# Side-chain swaps in a minibinder against a SEA domain-containing protein

The target is a SEA domain-containing protein from the coral family Pocilloporidae. The sequence shown may be just one domain of it.

Target sequence: MSLQQLLYSIWIVLQMQREIFGATDCPEFTRLGCFRDSMNPRPLPTILMTDRDPSMKEYSGVSIDWAEWNDFMTDLACRCAKKTKESRFKVFGLQFYGECWSGVNAENTYRQDGPSQECLTIDFLKCGPQDKYCVGEQNTNFVYMLNGIVYNLTLELTNTAYDDSLSTSHAAEFIALSADFEVGILQVYEGYTFFAGVTTLRYSPAPDGMTIVHFVLEFNTLDAHLSILTKALTFGTLGKFVSLSVATKLSQIACYEAPAPSICPIPCPSLCAPSCHTSCCQQYQYP

The binder is an 86-residue helical miniprotein.

Starting design: MSEEEEKEKEKIIEELKYLAYGTPLMKKIELKNPSGAILSALYIKKMKEAETMEEVNELVDKFLKEFKEFMKKAKKELEEEEEEEQ

Here is the predicted structure of the unmutated complex.
Amino acid sequence: MSLQQLLYSIWIVLQMQREIFGATDCPEFTRLGCFRDSMNPRPLPTILMTDRDPSMKEYSGVSIDWAEWNDFMTDLACRCAKKTKESRFKVFGLQFYGECWSGVNAENTYRQDGPSQECLTIDFLKCGPQDKYCVGEQNTNFVYMLNGIVYNLTLELTNTAYDDSLSTSHAAEFIALSADFEVGILQVYEGYTFFAGVTTLRYSPAPDGMTIVHFVLEFNTLDAHLSILTKALTFGTLGKFVSLSVATKLSQIACYEAPAPSICPIPCPSLCAPSCHTSCCQQYQYP
Amino acid sequence: MSEEEEKEKEKIIEELKYLAYGTPLMKKIELKNPSGAILSALYIKKMKEAETMEEVNELVDKFLKEFKEFMKKAKKELEEEEEEEQ
């Protein structure tokens, strides 16, 4: 067994340990706020779970514990966060005291029907800015984003000469190279349940005439998983590419580097810059 | 409160939980209108915090008045839905 095969086997076992550990803990998340749901169309269109209606296939088997609402509400948020993470979505909403909604595009759509005041916290009091957990009433989502890491990265592809056809994102050469690069990244993260995706942004020339790829890696967790990629690059296991360097700019989901969430002003508050972390922006935007 | 009074309070609370959450009618109503369930939870919390049986009895009286008004509205809503389904 080669050293590369042994290190890959160790990585597989480490991935299995993380999955077991993650299954016992609640995913971390950040509140985004209280928003209306007109249902025409729904801002968060995918129901993941309900504690309300036993006739639905998404019924959880858990009934709302009205008399112990304060504990129930925290449990509901955690169970919804787990479902959201398992579905590889980023954003979830708690609606109608016991429903869990989400969707593949929810991070871009959750605010589309405007803000609401119809969210409740402990003791059924109106949700305020200091409350960690809130739930929407009828036709209202209280929305959260899973805490995750977004890496904005560059990498030199040392066997790929730069050509001007790579400057145009709909050119055949751009599409083909991007597909090959993304396959390489997907192979590195094969079997990793917290990997959310790779997006090729653009190419630029390196000083030696080779190609620099600019790309984004996304993870549905706060754990830093870039070491998986840097290890693969050390062993030359990025699909058909060879790279000896990774230039990185660590970026979490931030107001000015991703589609702005409704809770972050544009421009990002100076106290939250340059990262524009959603927890920082929430403190700024709502009293 | 005496030990006997605490046991009486707990029994009252358990009976109110059944009235509010345990009957087939209230489970059906809750699917569309949870306000009765919320009302009941708030009163049960107040009853748990009550320090005298006079307080508990006053809370029960107030709860039953408000719960009866809720039930009148919920029954009317159910009758209207049944007519529309015909």

The target's site consists mostly of loops, which carry R52, D53, I64, D65, W66, A67, E68, F96, Y97 and D123, while a strand contributes F124. All structures and binding effects here come from computation, not experiment.

Each mutant is made from, and compared with, the best design so far, called the incumbent. Residues belong to the binder unless marked as the target's.

## K17H, E30D and P34S

How does the starting design respond to K17H, E30D and P34S?

Prediction: A large loss, with no reliable pose for the mutant. In the incumbent, K17 in helix 1 only grazes target A67. E30 in helix 2 hydrogen-bonds to and lies against target W66, and its backbone bonds to target R52. P34 in helix 3 rests on the target's W66, F96 and Y97. A shorter acid and a polar serine may serve this aromatic patch poorly, but no single swap can be blamed.

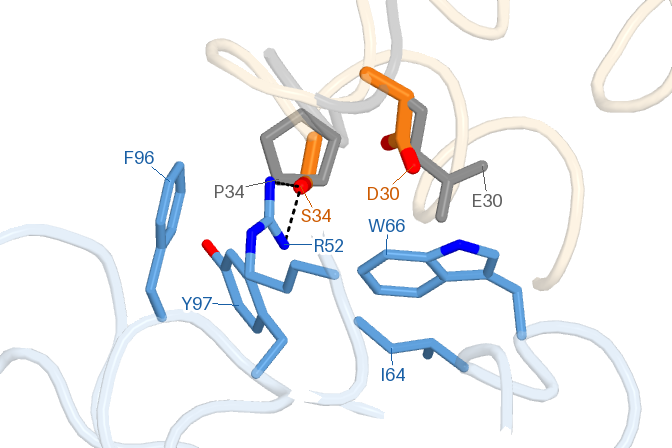
P34S and E30D near target R52, W66, F96 and Y97, with old side chains gray, new ones orange and target residues blue. In every panel, a dashed line is a polar contact in that particular model; the text counts only contacts that most of the models share.

## E30W, K32Y and I38W

What follows from the aromatic swaps E30W, K32Y and I38W?

Prediction: Predicted affinity falls sharply, and the binder's placement becomes uncertain. I38 in helix 3 normally fits against the target's W66, Y97 and F124, where tryptophan may be too bulky. E30W also removes the carboxylate that can accept a hydrogen bond from target W66. K32 in helix 2 has only glancing contact with target R52 and F96 to lose.

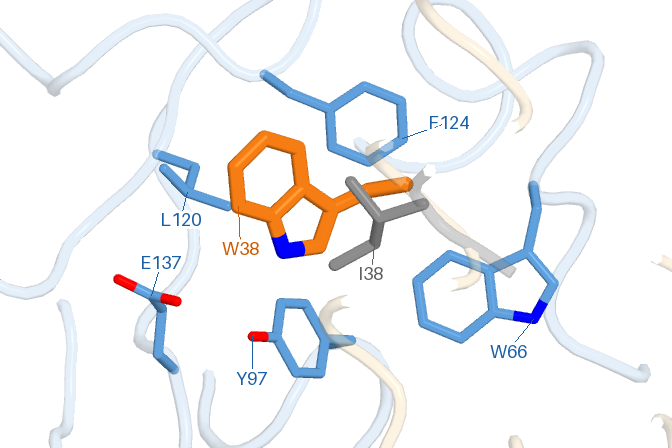
I38W beside target W66, Y97 and F124.

## K17F and K45N

What happens when K17F and K45N replace two lysines?

Prediction: The mutant is a far poorer predicted binder and cannot be placed with confidence. K45 in helix 3 lies along target D123 and forms a salt bridge with it, which a short, neutral asparagine cannot do. That is a plausible cause, although K17F, near target A67, may contribute.

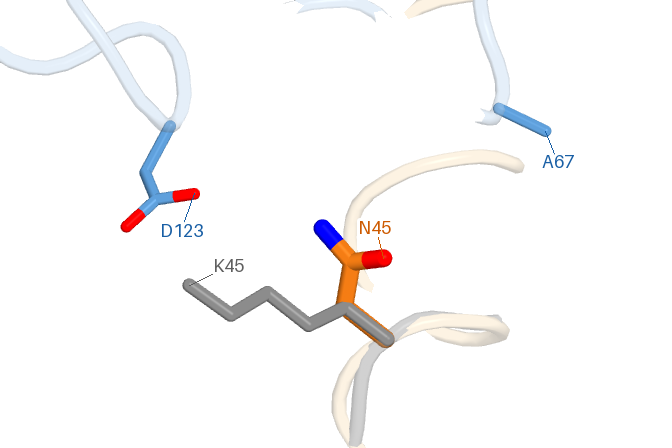
K45N near target A67 and D123, with the mutant laid onto the incumbent's pose.

## K32F and L42M

How does the pair K32F and L42M fare?

Prediction: Predicted affinity decreases, and no dependable pose emerges. L42 in helix 3 leans on target F124, and flexible methionine may fit that ring less well than branched leucine. K32F puts a hydrophobic ring at the fringe of the interface. Their effects cannot be separated.

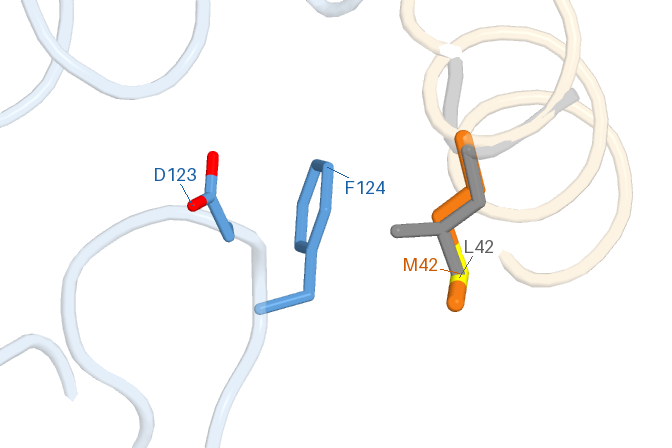
L42M beside target D123 and F124.

## L31A

What does L31A do on its own?

Prediction: This mutant is expected to be a weaker binder, and its pose is doubtful. L31 in helix 2 bonds to target R52 through its backbone and covers target D53 with its side chain. Alanine keeps the backbone groups, so the loss probably reflects the missing side-chain bulk.

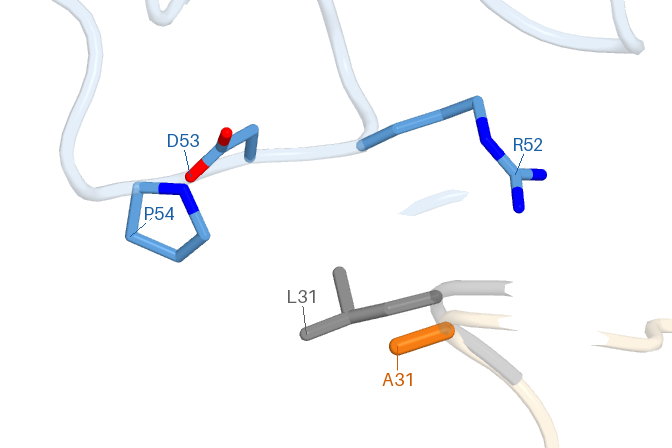
L31A near target R52, D53 and P54.

## K72E

What comes of reversing a charge with K72E?

Prediction: A predicted gain, and the mutant becomes the incumbent. Position 72 lies in helix 4, and neither lysine nor glutamate makes steady contact with the target there. The contacts do not explain the result, though a changed charge balance within the binder is one possibility.

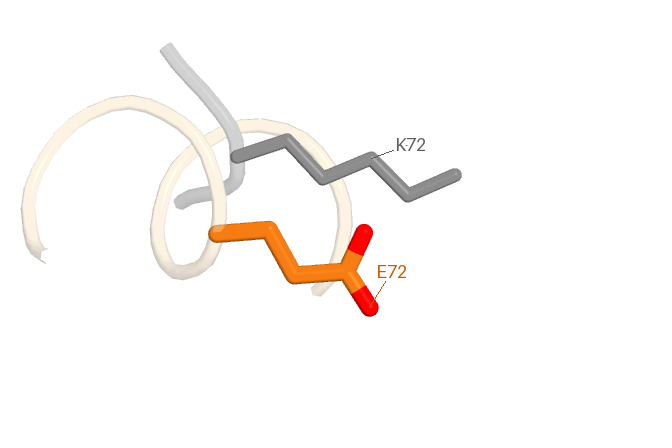
K72E, with no target residue near enough to draw.

## L16I and K48R

How do the conservative swaps L16I and K48R compare with the incumbent?

Prediction: Predicted affinity rises, so both are carried forward. At position 48 in helix 3, arginine keeps the salt bridge that lysine makes with target E68, and its broad guanidinium group may pair better with the carboxylate. Position 16 in helix 1 has no lasting target contact before or after. Neither swap can take sole credit.

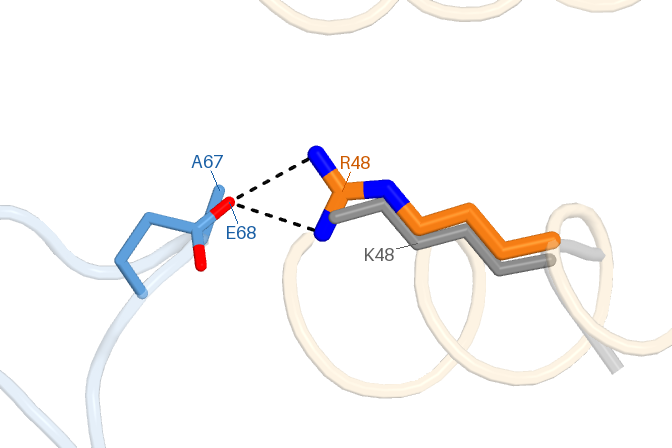
K48R beside target A67 and E68.

## Y21A

What is the effect of Y21A?

Prediction: The mutant is a poorer predicted binder. Y21, in the loop after helix 1, packs against target W66, which alanine hardly reaches. I44 picks up contact with target A67, but this apparently does not make up for the lost ring.

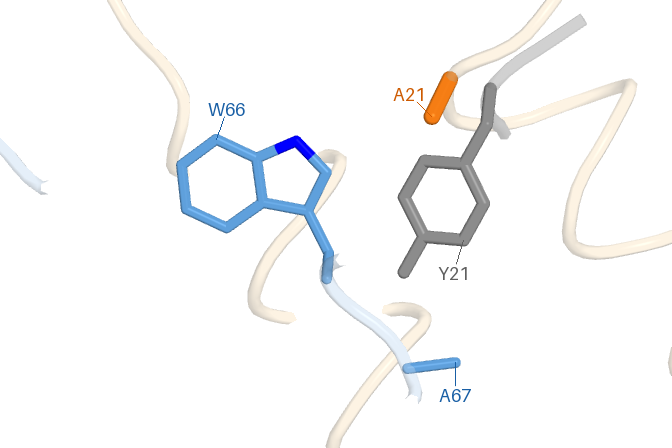
Y21A near target W66 and A67.

## Y21M and L31E

Where do Y21M and L31E leave the design?

Prediction: The predicted loss is large. Methionine at 21 still meets target W66 and also touches target A67. Glutamate at 31 retains the backbone bond to target R52 but gives up the packing on target D53. An acid beside that aspartate may be repelled, and L31A likewise suggests that leucine suits the spot. The tyrosine's removal could also matter.

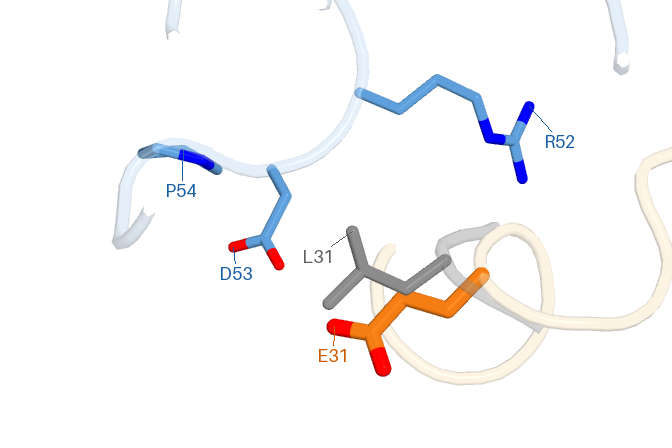
L31E near target R52, D53 and P54.

## S35K

How does the design respond to S35K?

Prediction: This mutant is expected to be a stronger binder and takes over as incumbent. Position 35 in helix 3 makes no steady target contact with either side chain. Elsewhere, however, K17 gains salt bridges to target D65 and E68, and Y21 gains a hydrogen bond to target D65. The benefit seems indirect, perhaps through a small shift in how the binder sits.

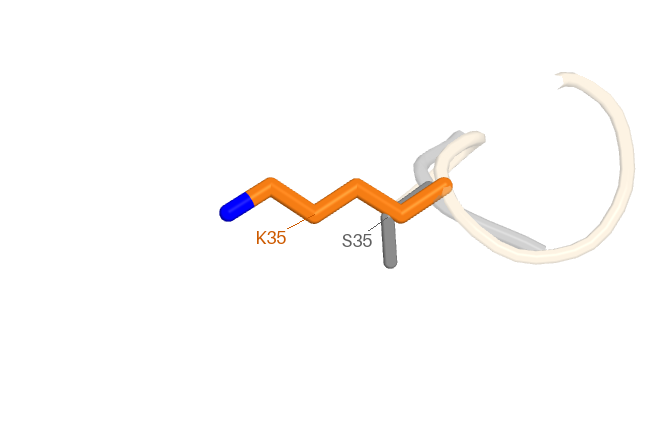
S35K, with no target residue within drawing range.

## I38F and I44M

What results from I38F together with I44M?

Prediction: Predicted affinity decreases steeply, leaving no trustworthy pose. In the incumbent's helix 3, I38 meets the target's W66, Y97 and F124, and I44 touches target A67. As with I38W, a ring may crowd a space that suits isoleucine, but neither aromatic swap is tested alone.

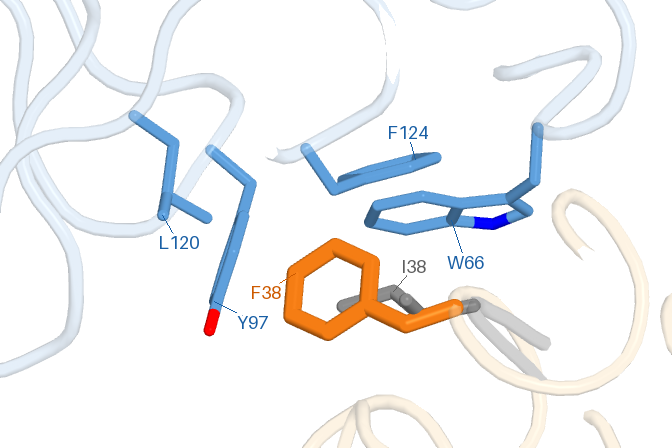
I38F near target W66, Y97 and F124, with the mutant superposed on the incumbent's pose.

## E30D and A41V

What do E30D and A41V do in combination?

Prediction: The mutant is expected to be a much weaker binder, with its position on the target unresolved. A41 in helix 3 sits against target W66 and F124, where valine's extra methyl groups may not fit. Shortening E30 also puts its hydrogen bond to target W66 at risk. Either swap, or both, could be responsible.

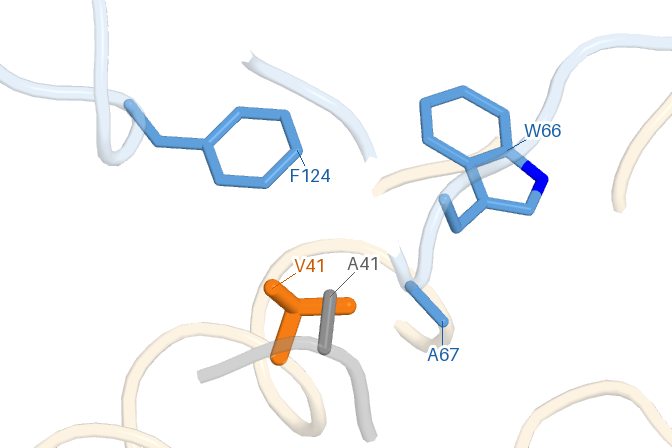
A41V beside target W66, A67 and F124.

## L19I

What changes with the isomeric swap L19I?

Prediction: Predicted affinity falls. Position 19 in helix 1 has no regular contact with the target in either form, yet K17 loses its salt bridges to target D65 and E68, and Y21 loses its hydrogen bond to target D65. Isoleucine branches closer to the backbone and may disturb the segment that presents these neighbors.

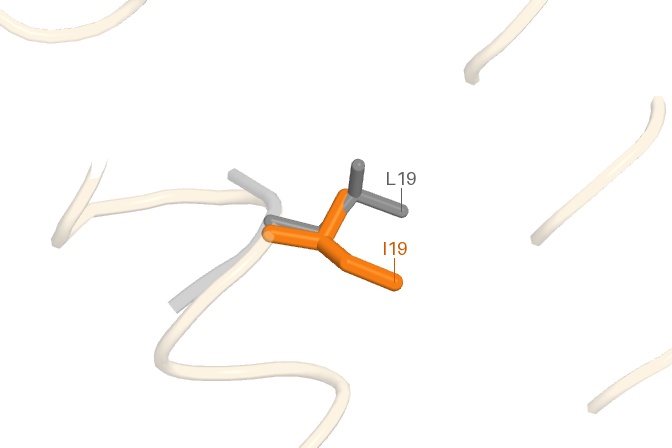
L19I, with no target residue close enough to show.

## E30D, K32E and P34D

How do the acidic swaps E30D, K32E and P34D fare?

Prediction: A large predicted loss. D30 keeps the backbone bond to target R52 but loses both the hydrogen bond and the packing with target W66, suggesting that aspartate is too short. D34 still meets target W66 and Y97 but leaves target F96, and its charge probably suits these rings poorly. E32 stays peripheral.

The polar links from K17 and Y21 to the target's acidic loop also vanish, while R48 gains a hydrogen bond to the backbone of target A67. The blame cannot be divided among the swaps.

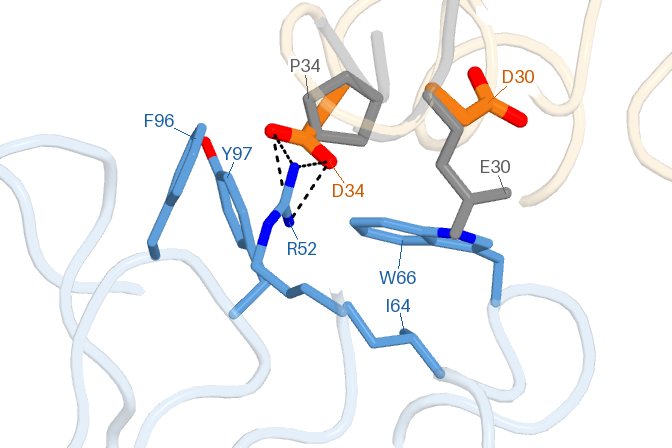
P34D and E30D near target R52, W66, F96 and Y97.

## K32R

What does K32R do by itself?

Prediction: Predicted affinity is essentially unchanged, and the incumbent keeps its lysine. Both side chains merely brush target R52 and F96, so this edge position appears to accept either positive residue.

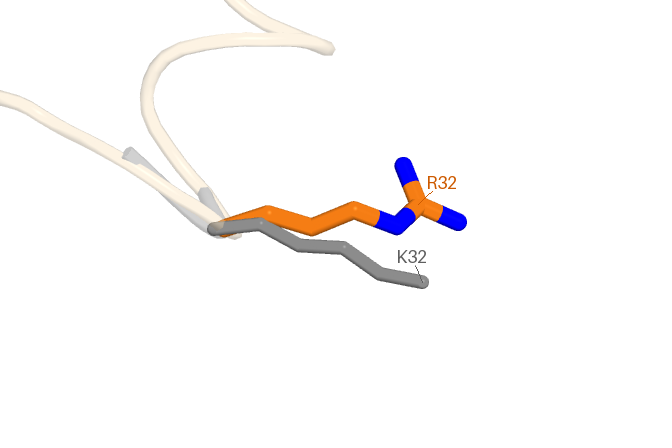
K32R, with no target residue near enough to be included.

## M26A, E49K and K75E

What is the outcome of M26A, E49K and K75E?

Prediction: The mutant is a better predicted binder, and all three swaps are kept. They lie in helices 2, 3 and 4 respectively, and none of these positions steadily contacts the target before or after. K17 even loses its salt bridge to target E68. The contacts leave the gain unexplained, and no swap is isolated.

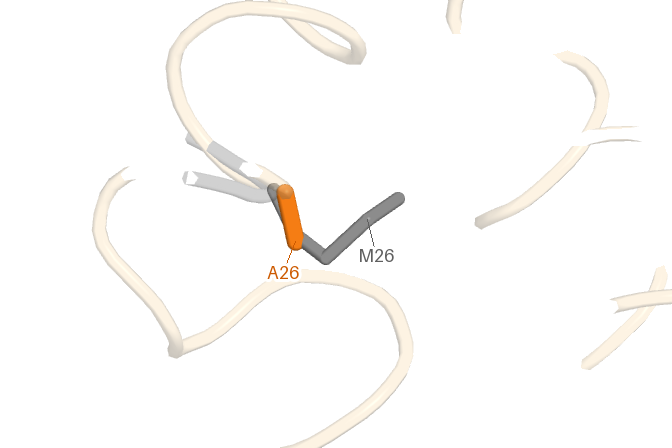
M26A, with no target residue close enough to draw.

## The resulting design

The best design carries L16I, M26A, S35K, K48R, E49K, K72E and K75E. It is a far better predicted binder than the start, and its interface is modelled with confidence. Of the changed positions, only 48 makes steady contact with the target.

Final design: MSEEEEKEKEKIIEEIKYLAYGTPLAKKIELKNPKGAILSALYIKKMRKAETMEEVNELVDKFLKEFKEFMEKAEKELEEEEEEEQ

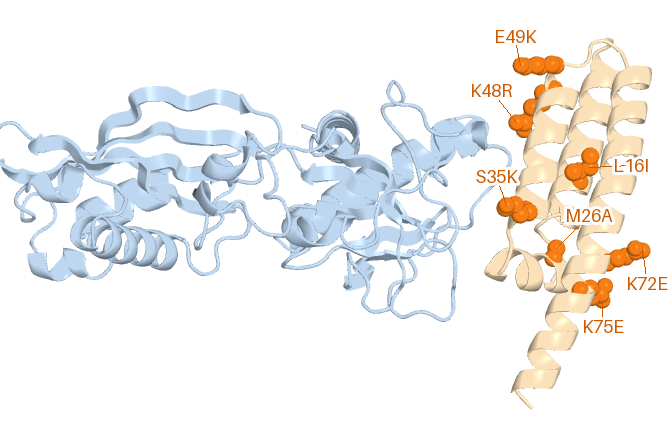
The final complex, with the target pale blue, the binder pale orange and side chains that differ from the start as orange spheres.

## What this target wants

The predictions favor a close, largely nonpolar fit around the target's W66, F96, Y97 and F124. Compact P34, A37 and A41 and aliphatic I38 and L42 supply it, with I44 against target A67. Position 21 favors tyrosine, which covers target W66 and, in the final model, hydrogen-bonds to target D65 and the backbone of target A67. Position 30 appears to need glutamate's reach to target W66, and position 31 favors leucine over target D53. The backbones of both bond to target R52.

Around this core, the models favor long, positive side chains facing the target's acids: K17 at target D65, K45 at target D123 and R48 at target E68.

The predictions argue against trimming Y21 or L31 to alanine, or changing L19 to isoleucine. Rings at 38, extra bulk at 41, polar residues at 34, a shorter acid at 30, an acid at 31 and loss of charge at 45 also look unfavorable, though that evidence comes only from combined swaps. Positions outside the interface are worth varying, since they can move predicted affinity in either direction.